The target is a calponin-homology (CH) domain-containing protein from Apocrita.

Target sequence: MSAGAEIGDNNVGEIYAWLDQIPLSRPKRNVARDFSDGVLMAELLKRYYPRHVDVQNYIPGSSIAKKIDNWCTLNRKVFPKLNLKLSKETINKVAQSQPGAIEKVLSEVRSKIIRDCNADRNSMFKDCEDAGGDELLKHATNPEDSLNQTVPKKTFLKVKKELEEKTQAIHILLKKVEHLESMLRFKEQRIEDLASQIQLCAQKT

Starting nanobody, numbered sequentially along the chain: QVQLQESGGGLVQAGGSLRLSCAASGSIPSFLVWTWYRQAPGKQREWVATMTSNGDVNYASSVEGRFTLSRDNAKNTVYLQMNSLKPEDTAVYYCNLASITLSYWGQGTQVTVSS

The two are predicted to dock like this:
């Protein structure tokens, strides 16, 4: 198993698993159709980039012209801020609900979200590396340091503190996800039990 | 831990049909998403179909109208009914069951469509 290509079919299941967990204003029954007017895409982008997206600019509509207008507005007002650009051909395909077109757009958006998260982390570590990086490590012979490591103390403490904060936040979120998934499994079992009781009562008649 | 086992592959003539099964063992959270992929020799793995947690199905354009994905919740099993098979459908078919945090794969089942 490997990370998929930039745009490819080998990660589409991951796109759907990601979408399945995102509450949106409309059901995601047929993703090509449901995303075709661009409104659900604007809602999704609002979750990750709230300062870049004004959902009022995107009007639900069934006509192709309205759908294309929404996508063109995304392409003008939002996607450039994410360093993304959709071709006119792509906009026409997604507006027409062509199978496969929206999944490629969603894959690019997901990849951008992941890269932005990594860039924030790299920027923090780049500051640390530039301040205490190759020069200090190259000359580091510190008898008081049992690991023979030398970095600027202030930069090390800053990075260590931020690593601890982010690690703790990740741990808390993972515990919450585990709890929510466990509660969901329990509730689904209870629903099955109740449904069986209802069916049994209906059959007594 | 969830284990997935595909079955139902084989050799079939063009125009024929096969039904693949993917059975999950263990405790299966219902929020997981079922996906079929396929991989022909020398090619990248390609998406075939996905059933989301609420039962909605989306298909790749190459199989839409010919393949049908369904499930049997009592057996924790999904089925891929493949009709009007073409030689281009020849591949190893893989079942995947995933959420944001979980991902389980089967070992694959070979489908060969002769012309």
């Amino acid at each position: 198993m490997s990370a998929g290509a930039e745009i490819g079919d080998n990660n589409v299941g991951e796109i759907y698993a990601w979408l399945d967990q995102i509450p949106l204003s409309r059901p995601k029954r047929n993703v090509a159709r449901d995303f075709s007017d661009g409104v659900l895409m604007a809602e999704l982008l609002k979750r990750y980039y709230p300062r870049h997206v004004d959902v009022q600019n995107y009007i639900p509509g069934s006509s192709i012209a309205k759908k294309i207008d929404n996508w063109c507005t995304l392409n003008r007002k939002v996607f450039p801020k994410l360093n993304l650009k959709l071709s006119k051909e792509t906009i026409n395909k997604v507006a027409q609900s062509q199978p496969g077109a929206i999944e490629k757009v969603l894959s690019e958006v997901r990849s951008k979200i992941i890269r932005d998260c990594n860039a924030d982390r790299n920027s923090m570590f780049k500051d640390c590396e530039d301040a205490g990086g190759d020069e200090l490590l190259k000359h580091a012979t510190n008898p008081e340091d049992s690991l023979n490591q030398t970095v600027p103390k202030k930069t090390f403490l800053k990075v260590k503190k931020e690593l601890e904060e982010k690690t703790q936040a990740i741990h808390i979120l993972l515990k919450k996800v585990e709890h929510l998934e466990s509660m969901l499994r329990f509730k689904e079992q209870r629903i099955e039990d109740l449904a069986s009781q209802i069916q049994l009562c209906a059959q007594k008649t | 831990q969830v284990q997935l086992q595909e079955s139902g592959g084989g050799l079939v003539q063009a125009g024929g049909s096969l039904r693949l099964s993917c059975a999950a063992s263990g405790s299966i959270p219902s929020f997981l998403v079922w996906t079929w992929y396929r991989q022909a020799p020398g090619k990248q793995r390609e998406w075939v179909a996905t059933m989301t947690s609420n039962g909605d199905v989306n298909y790749a354009s190459s199989v839409e109208g010919r393949f049908t994905l369904s499930r049997d919740n009592a057996k924790n099993t999904v089925y891929l009914q493949m009709n009007s098979l073409k030689p281009e459908d020849t591949a190893v078919y893989y079942c995947n069951l995933a959420s944001i945090t979980l991902s389980y794969w089967g070992q694959g089942t070979q489908v060969t469509v002769s012309s």

All structures and binding effects described here were predicted by computation, and none was measured.

The first step changed the nanobody's Val33 to Ala in CDR1 and Leu102 to Met in CDR3. Val33 had rested on the target's helical Ala17 and Asp20, while Leu102 only grazed target Glu181. Set against the starting design, the variant was predicted to be a much weaker binder, and it was dropped. It gave no reliable pose to inspect. Trimming the valine may have left a gap against the helix, but the methionine could also have contributed.

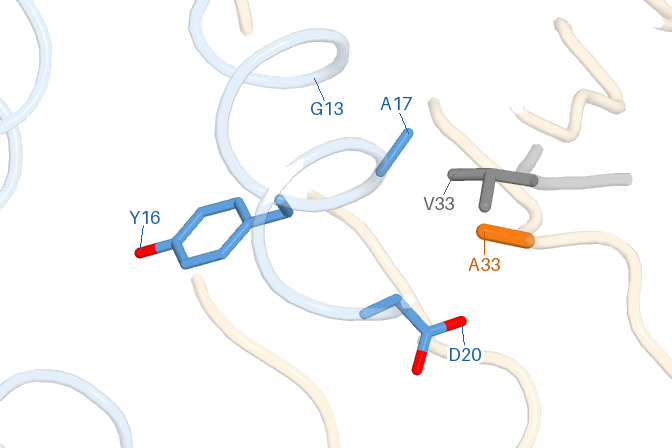
Val33 to Ala near target Gly13, Tyr16, Ala17 and Asp20, with the old side chain gray, the new one orange and the target's residues blue. Only one of the repeated predictions is pictured each time, with dashes for its possible hydrogen bonds; only those that persist from model to model count as bonds in the text.

The second step mutated Ile100 to Lys in CDR3, where the isoleucine had leaned on target Gln21. Predicted binding improved, and this variant became the baseline. The lysine lightly touched target Ala17, Trp18, Gln21 and Tyr48, while the nanobody's Thr101 lost its hydrogen bond to target Glu181. Such faint contacts hardly explained the gain, though a long, flexible chain with a polar tip may have suited this mixed surface better than a branched hydrophobe.

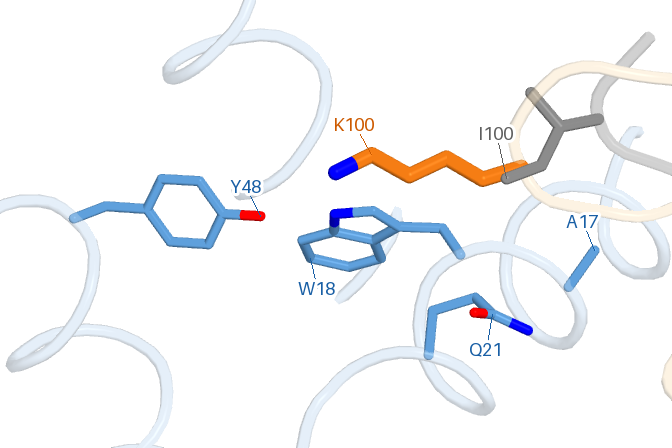
Ile100 to Lys, with target Ala17, Trp18, Gln21 and Tyr48.

Next came two CDR2 mutations, Thr52 to Asn and Asn54 to Phe. Thr52 had been brushing target Tyr16 and Asp20, and Asn54 had no consistent partner. Association was predicted to be strongly favored over the baseline, and both mutations were carried forward. Both new side chains packed against target Asp20, and the pose shifted. The nanobody's Val33 left Asp20 for Gly13 and Tyr16, and its framework Tyr37 gained a hydrogen bond to the backbone of target Asn10, although Thr35 and Trp47 each gave up a contact. Fuller coverage of Asp20 probably helped seat the nanobody along the helix, but neither mutation could be credited alone.

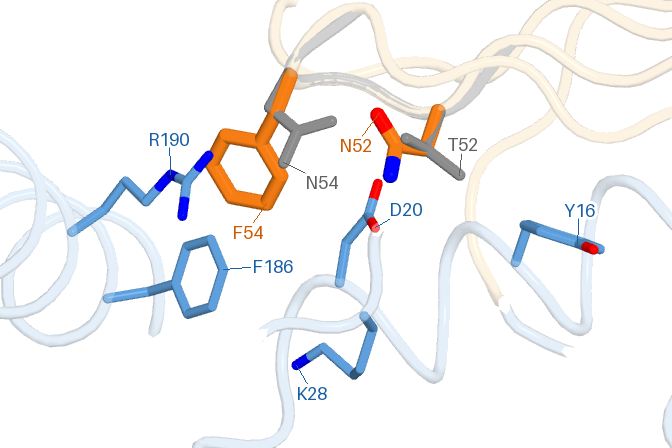
Thr52 to Asn and Asn54 to Phe, with the old binder laid onto the new pose and target Tyr16, Asp20, Lys28, Phe186 and Arg190 drawn.

The fourth step paired Phe31 to Tyr in CDR1 with Asp56 to Gly in CDR2. Phe31 had only skimmed target Met183, whereas Asp56 lay against Arg29 in a target loop. The pair was predicted to hinder binding severely, so the baseline stood. In a shifted pose, Tyr31 met target Ala169 and Gly56 scarcely reached Arg29. Val33 returned to Asp20, and Tyr37 lost its bond to Asn10, undoing part of the previous rearrangement. Removing the side chain that supported Arg29 was a plausible cause, though not an isolated one.

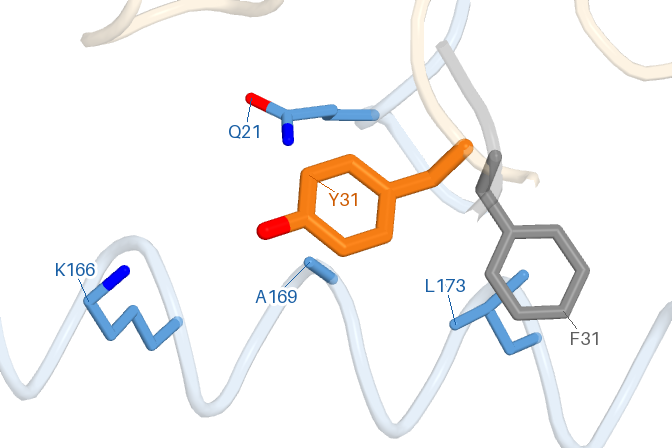
Phe31 to Tyr, with the old binder laid onto the new pose and target Gln21, Lys166, Ala169 and Leu173 drawn.

The fifth step combined Phe31 to Ile with Asp56 to Gly, again replacing the residues beside target Met183 and Arg29. This variant was modelled as a weaker binder than the baseline and was set aside. Ile31 made only glancing contact with target Gln21 and Glu181. As the pose moved, the nanobody's Asn52 and Phe54 picked up contacts with target Lys28 and Arg29, but Val33, Tyr37 and Trp47 lost their packing on Gly13, Val12 and Gly100, respectively. The glycine was common to both losses, suggesting that position 56 needed a side chain, whether to meet Arg29 or to restrain CDR2.

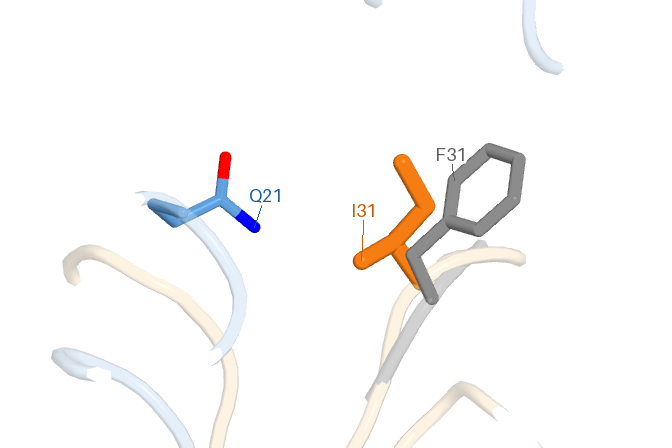
Phe31 to Ile beside target Gln21, with the old binder laid onto the new pose.

The sixth step changed Ser99 to Arg in CDR3. The serine had sat at the fringe of target Glu14 and Ala17. Computed binding was badly impaired, and the mutation was discarded. Arginine formed no salt bridge with Glu14 and merely brushed Ala17. The nanobody shifted, losing the packing of Ala98 on target Gly13 and of Tyr37 on Val12, along with the hydrogen bond from Asn58 to the Arg29 backbone. There was probably little room for a larger residue so close to the helix.

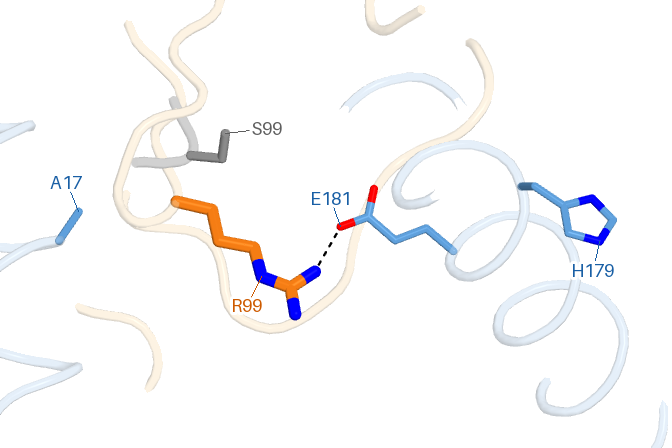
Ser99 to Arg, with target Ala17, His179 and Glu181.

Ser103 to Lys followed, at another CDR3 serine that lightly touched target Glu14. Predicted association was heavily disfavored relative to the baseline, which was retained. The lysine did pack on Glu14 and form a salt bridge with it, but the pose changed, and Val33, Tyr37 and Trp47 came off target Gly13, Val12 and Gly100. Accommodating the longer side chain seemed to cost more across the interface than one ion pair could repay.

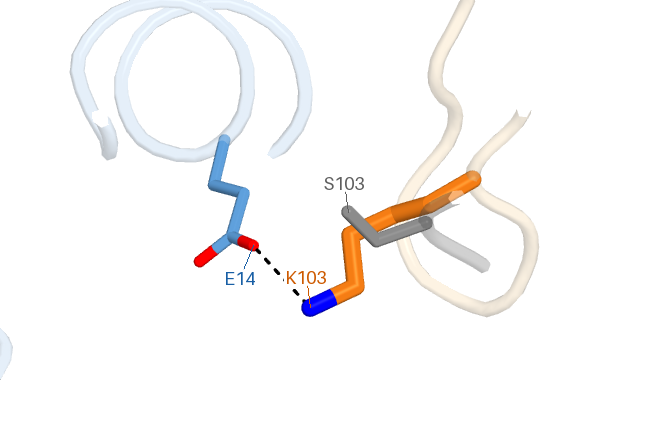
Ser103 to Lys, with target Glu14.

The eighth step made two CDR1 mutations, Phe31 to Tyr and Leu32 to Phe. Phe31 had its marginal contact with target Met183, and Leu32 had no steady contact at all. Together they were predicted to help binding, and both entered the baseline. Tyr31 only grazed target Ala17 and Gln21, and Phe32 stayed out of the interface, so the contacts did not account for the gain. An effect on the shape of CDR1 was one possibility. Tyr31 was evidently acceptable in this setting, which added to the suspicion that Gly56 had caused the earlier losses.

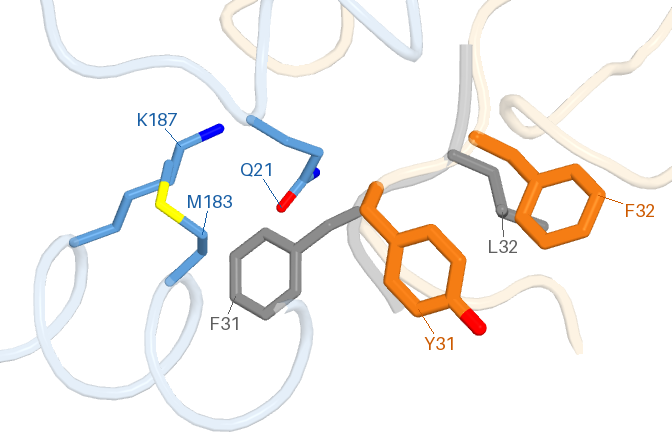
Phe31 to Tyr and Leu32 to Phe, with target Gln21, Met183 and Lys187.

The ninth step changed Phe54 to Asp and Lys100 back to Ile. Phe54 had covered target Asp20, while Lys100 by now packed on target Ala17 and Trp18 and hydrogen-bonded through its backbone to Arg110. The variant was predicted to be a far weaker binder than the baseline and was not kept. Asp54 placed a negative charge close to Asp20, and Ile100 touched only Gln21. The pose shifted, and the nanobody's Asn52 also lost Asp20. Charge repulsion and the loss of the lysine's contacts could each have hurt, the latter in keeping with the second step.

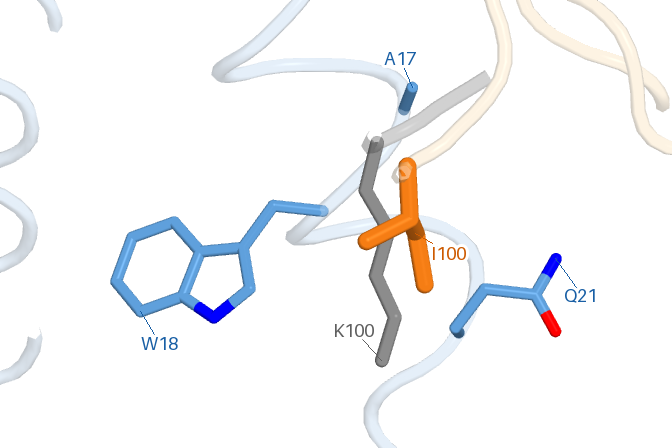
Lys100 to Ile, with the old binder laid onto the new pose and target Ala17, Trp18 and Gln21 drawn.

The tenth step mutated Ser103 to Tyr, revisiting the serine at the edge of target Glu14. Binding was impaired in the prediction, and the serine stayed. The ring packed on Glu14, but the nanobody's Tyr37 lost target Val12 and Lys100 lost Ala17. With lysine and tyrosine both gaining Glu14 at the expense of other contacts, bulk looked like the shared problem.

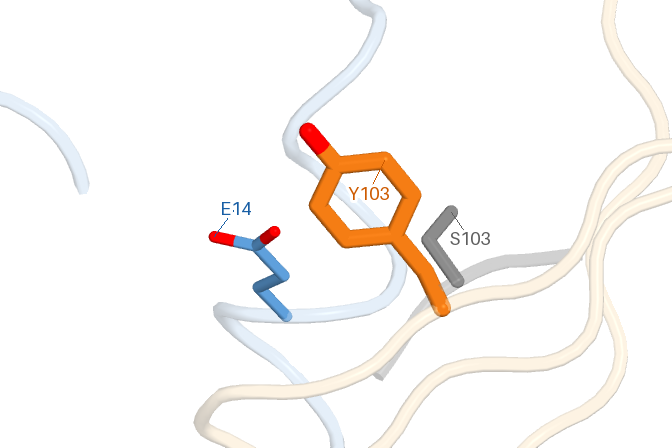
Ser103 to Tyr, with target Glu14.

Asp56 to Tyr and Lys100 to Arg came next. Asp56 had been resting on target Arg29, and Lys100 engaged Ala17, Trp18 and Arg110. Predicted association was on par with the baseline, which therefore stayed in place. Tyr56 packed on Arg29 and hydrogen-bonded to it. Arg100 kept Trp18 and the backbone bond to Arg110, trading Ala17 for a hydrogen bond to Gln21. Unless opposing effects cancelled, position 56 did not require a negative charge, and either long basic residue could serve at position 100.

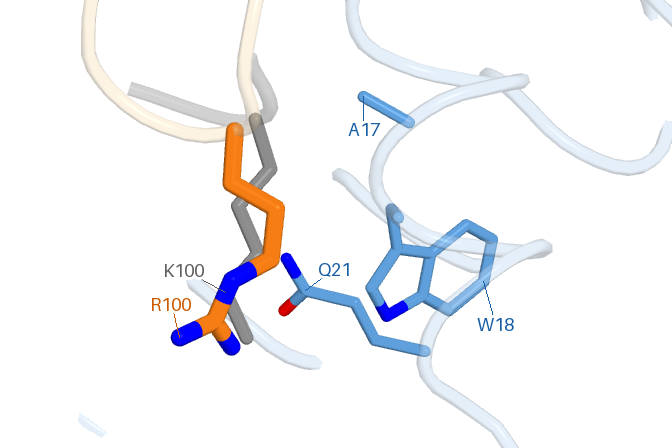
Lys100 to Arg, with the old binder laid onto the new pose and target Ala17, Trp18 and Gln21 drawn.

The twelfth step combined Val33 to Ala with Lys100 to Val. Val33 had been nestled against target Gly13, Tyr16 and Ala17, and Lys100 spanned Ala17, Trp18 and Arg110. These mutations were expected to hinder binding greatly and were rejected. Ala33 barely reached Gly13 and Tyr16, and Val100 retained only Ala17. In the altered pose, the nanobody's Tyr31 and Ser99 found target Glu181. Shortening both side chains probably loosened the fit against the helix, consistent with the earlier results for Ala33 and Ile100.

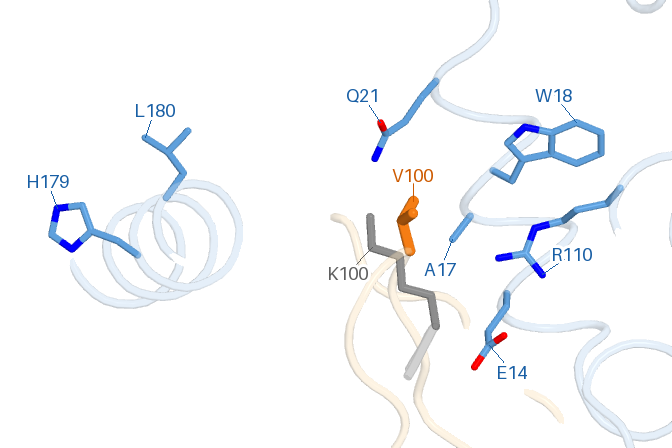
Lys100 to Val, with target Glu14, Ala17, Trp18, Gln21 and Arg110 among the residues drawn.

The thirteenth step changed Asn58 to Arg in CDR2 and Ser99 to Asp. Asn58 had packed on target Tyr16 and Val31 and hydrogen-bonded to the backbones of Arg29 and Val31, while Ser99 skirted Glu14 and Ala17. The variant was computed to be a much weaker binder, leaving the baseline unchanged. No trustworthy pose emerged. Arginine would struggle to reproduce the short amide's backbone bonds, and aspartate would add bulk and a like charge near Glu14, so either might have been responsible.

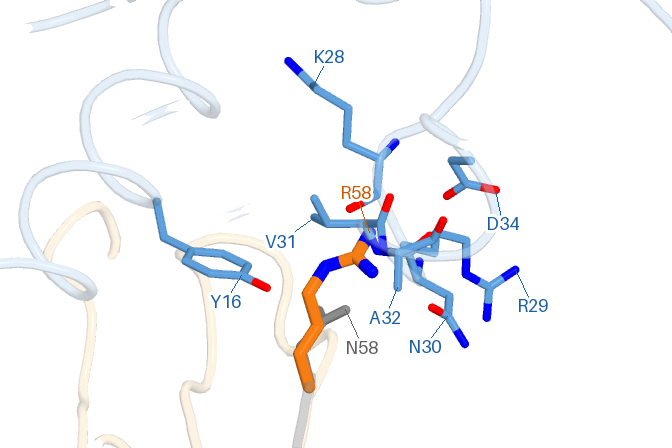
Asn58 to Arg, with the variant laid onto the earlier design's pose and target Tyr16, Lys28, Arg29 and Val31 among the residues drawn.

The fourteenth step paired Asn52 to Glu with Ser99 to Asn. Asn52 had packed on target Asp20, and Ser99 lay just within reach of Glu14 and Ala17. Predicted binding was sharply impaired, and neither mutation was kept. Again the complex could not be placed with confidence. A glutamate beside Asp20 would likely be repelled, and the asparagine may have crowded position 99.

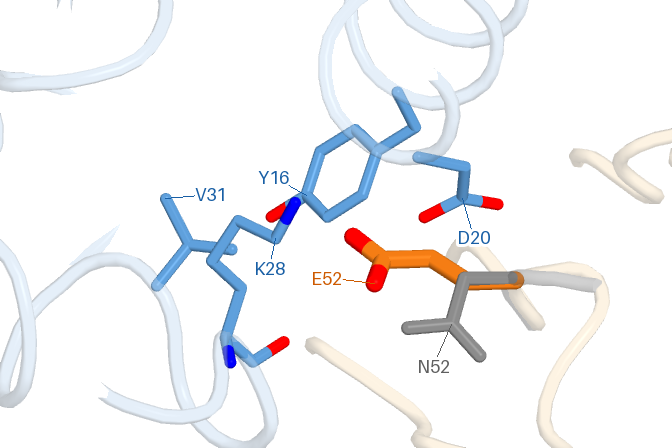
Asn52 to Glu, with the variant laid onto the earlier design's pose and target Tyr16, Asp20, Lys28 and Val31 drawn.

The fifteenth step tried Asn52 to Ser with Ser99 to Asn, replacing the same neighbors of target Asp20, Glu14 and Ala17. Association was predicted to be strongly disfavored, and the baseline held. Ser52 hardly touched Asp20, and Asn99 only brushed Ala17. The pose slid, costing Val33 its contact with target Gly13, Tyr37 its packing on Val12, and Asn58 its bond to Arg29. Serine may have been too short at position 52, but every variant that enlarged Ser99 had fared poorly, so the blame could not be assigned.

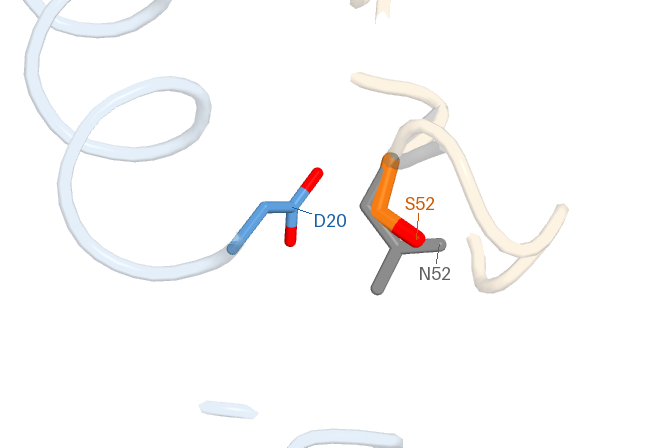
Asn52 to Ser beside target Asp20, with the old binder laid onto the new pose.

The best design was the one from the eighth step, carrying Phe31 to Tyr, Leu32 to Phe, Thr52 to Asn, Asn54 to Phe and Ile100 to Lys. It was predicted to bind far better than the starting nanobody, with a confidently modelled interface.

Final sequence: QVQLQESGGGLVQAGGSLRLSCAASGSIPSYFVWTWYRQAPGKQREWVATMNSFGDVNYASSVEGRFTLSRDNAKNTVYLQMNSLKPEDTAVYYCNLASKTLSYWGQGTQVTVSS

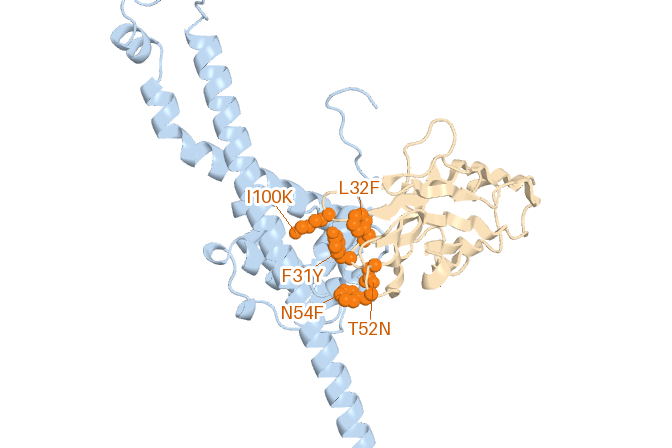
The whole final complex, with the target pale blue, the binder pale orange and the side chains that differ from the start as orange spheres.

The predictions favored a nanobody seated closely against the target's helix from Val12 to Gln21 and its flanking loops. Framework Tyr37, Arg45, Trp47 and Trp105, never mutated, covered the region around target Asn10 and Val12, with Tyr37 supplying backbone hydrogen bonds. Along the helix, the preferred designs had a compact hydrophobic valine at position 33 and a long basic residue at position 100, reaching target Trp18. Target Asp20 was best met by neutral residues, with Asn52 and Phe54 packing and Ser53 hydrogen-bonding. The target's Arg29 to Val31 loop appeared to suit a short amide at position 58 and a side chain such as aspartate or tyrosine at position 56. The aromatic pair at positions 31 and 32 was favored without an evident contact to explain it.

The predictions argued against enlarging Ser99 or Ser103, even for a salt bridge. On evidence mostly from paired mutations, they also disfavored acids facing Asp20, glycine at position 56, alanine at position 33 and branched hydrophobes at position 100.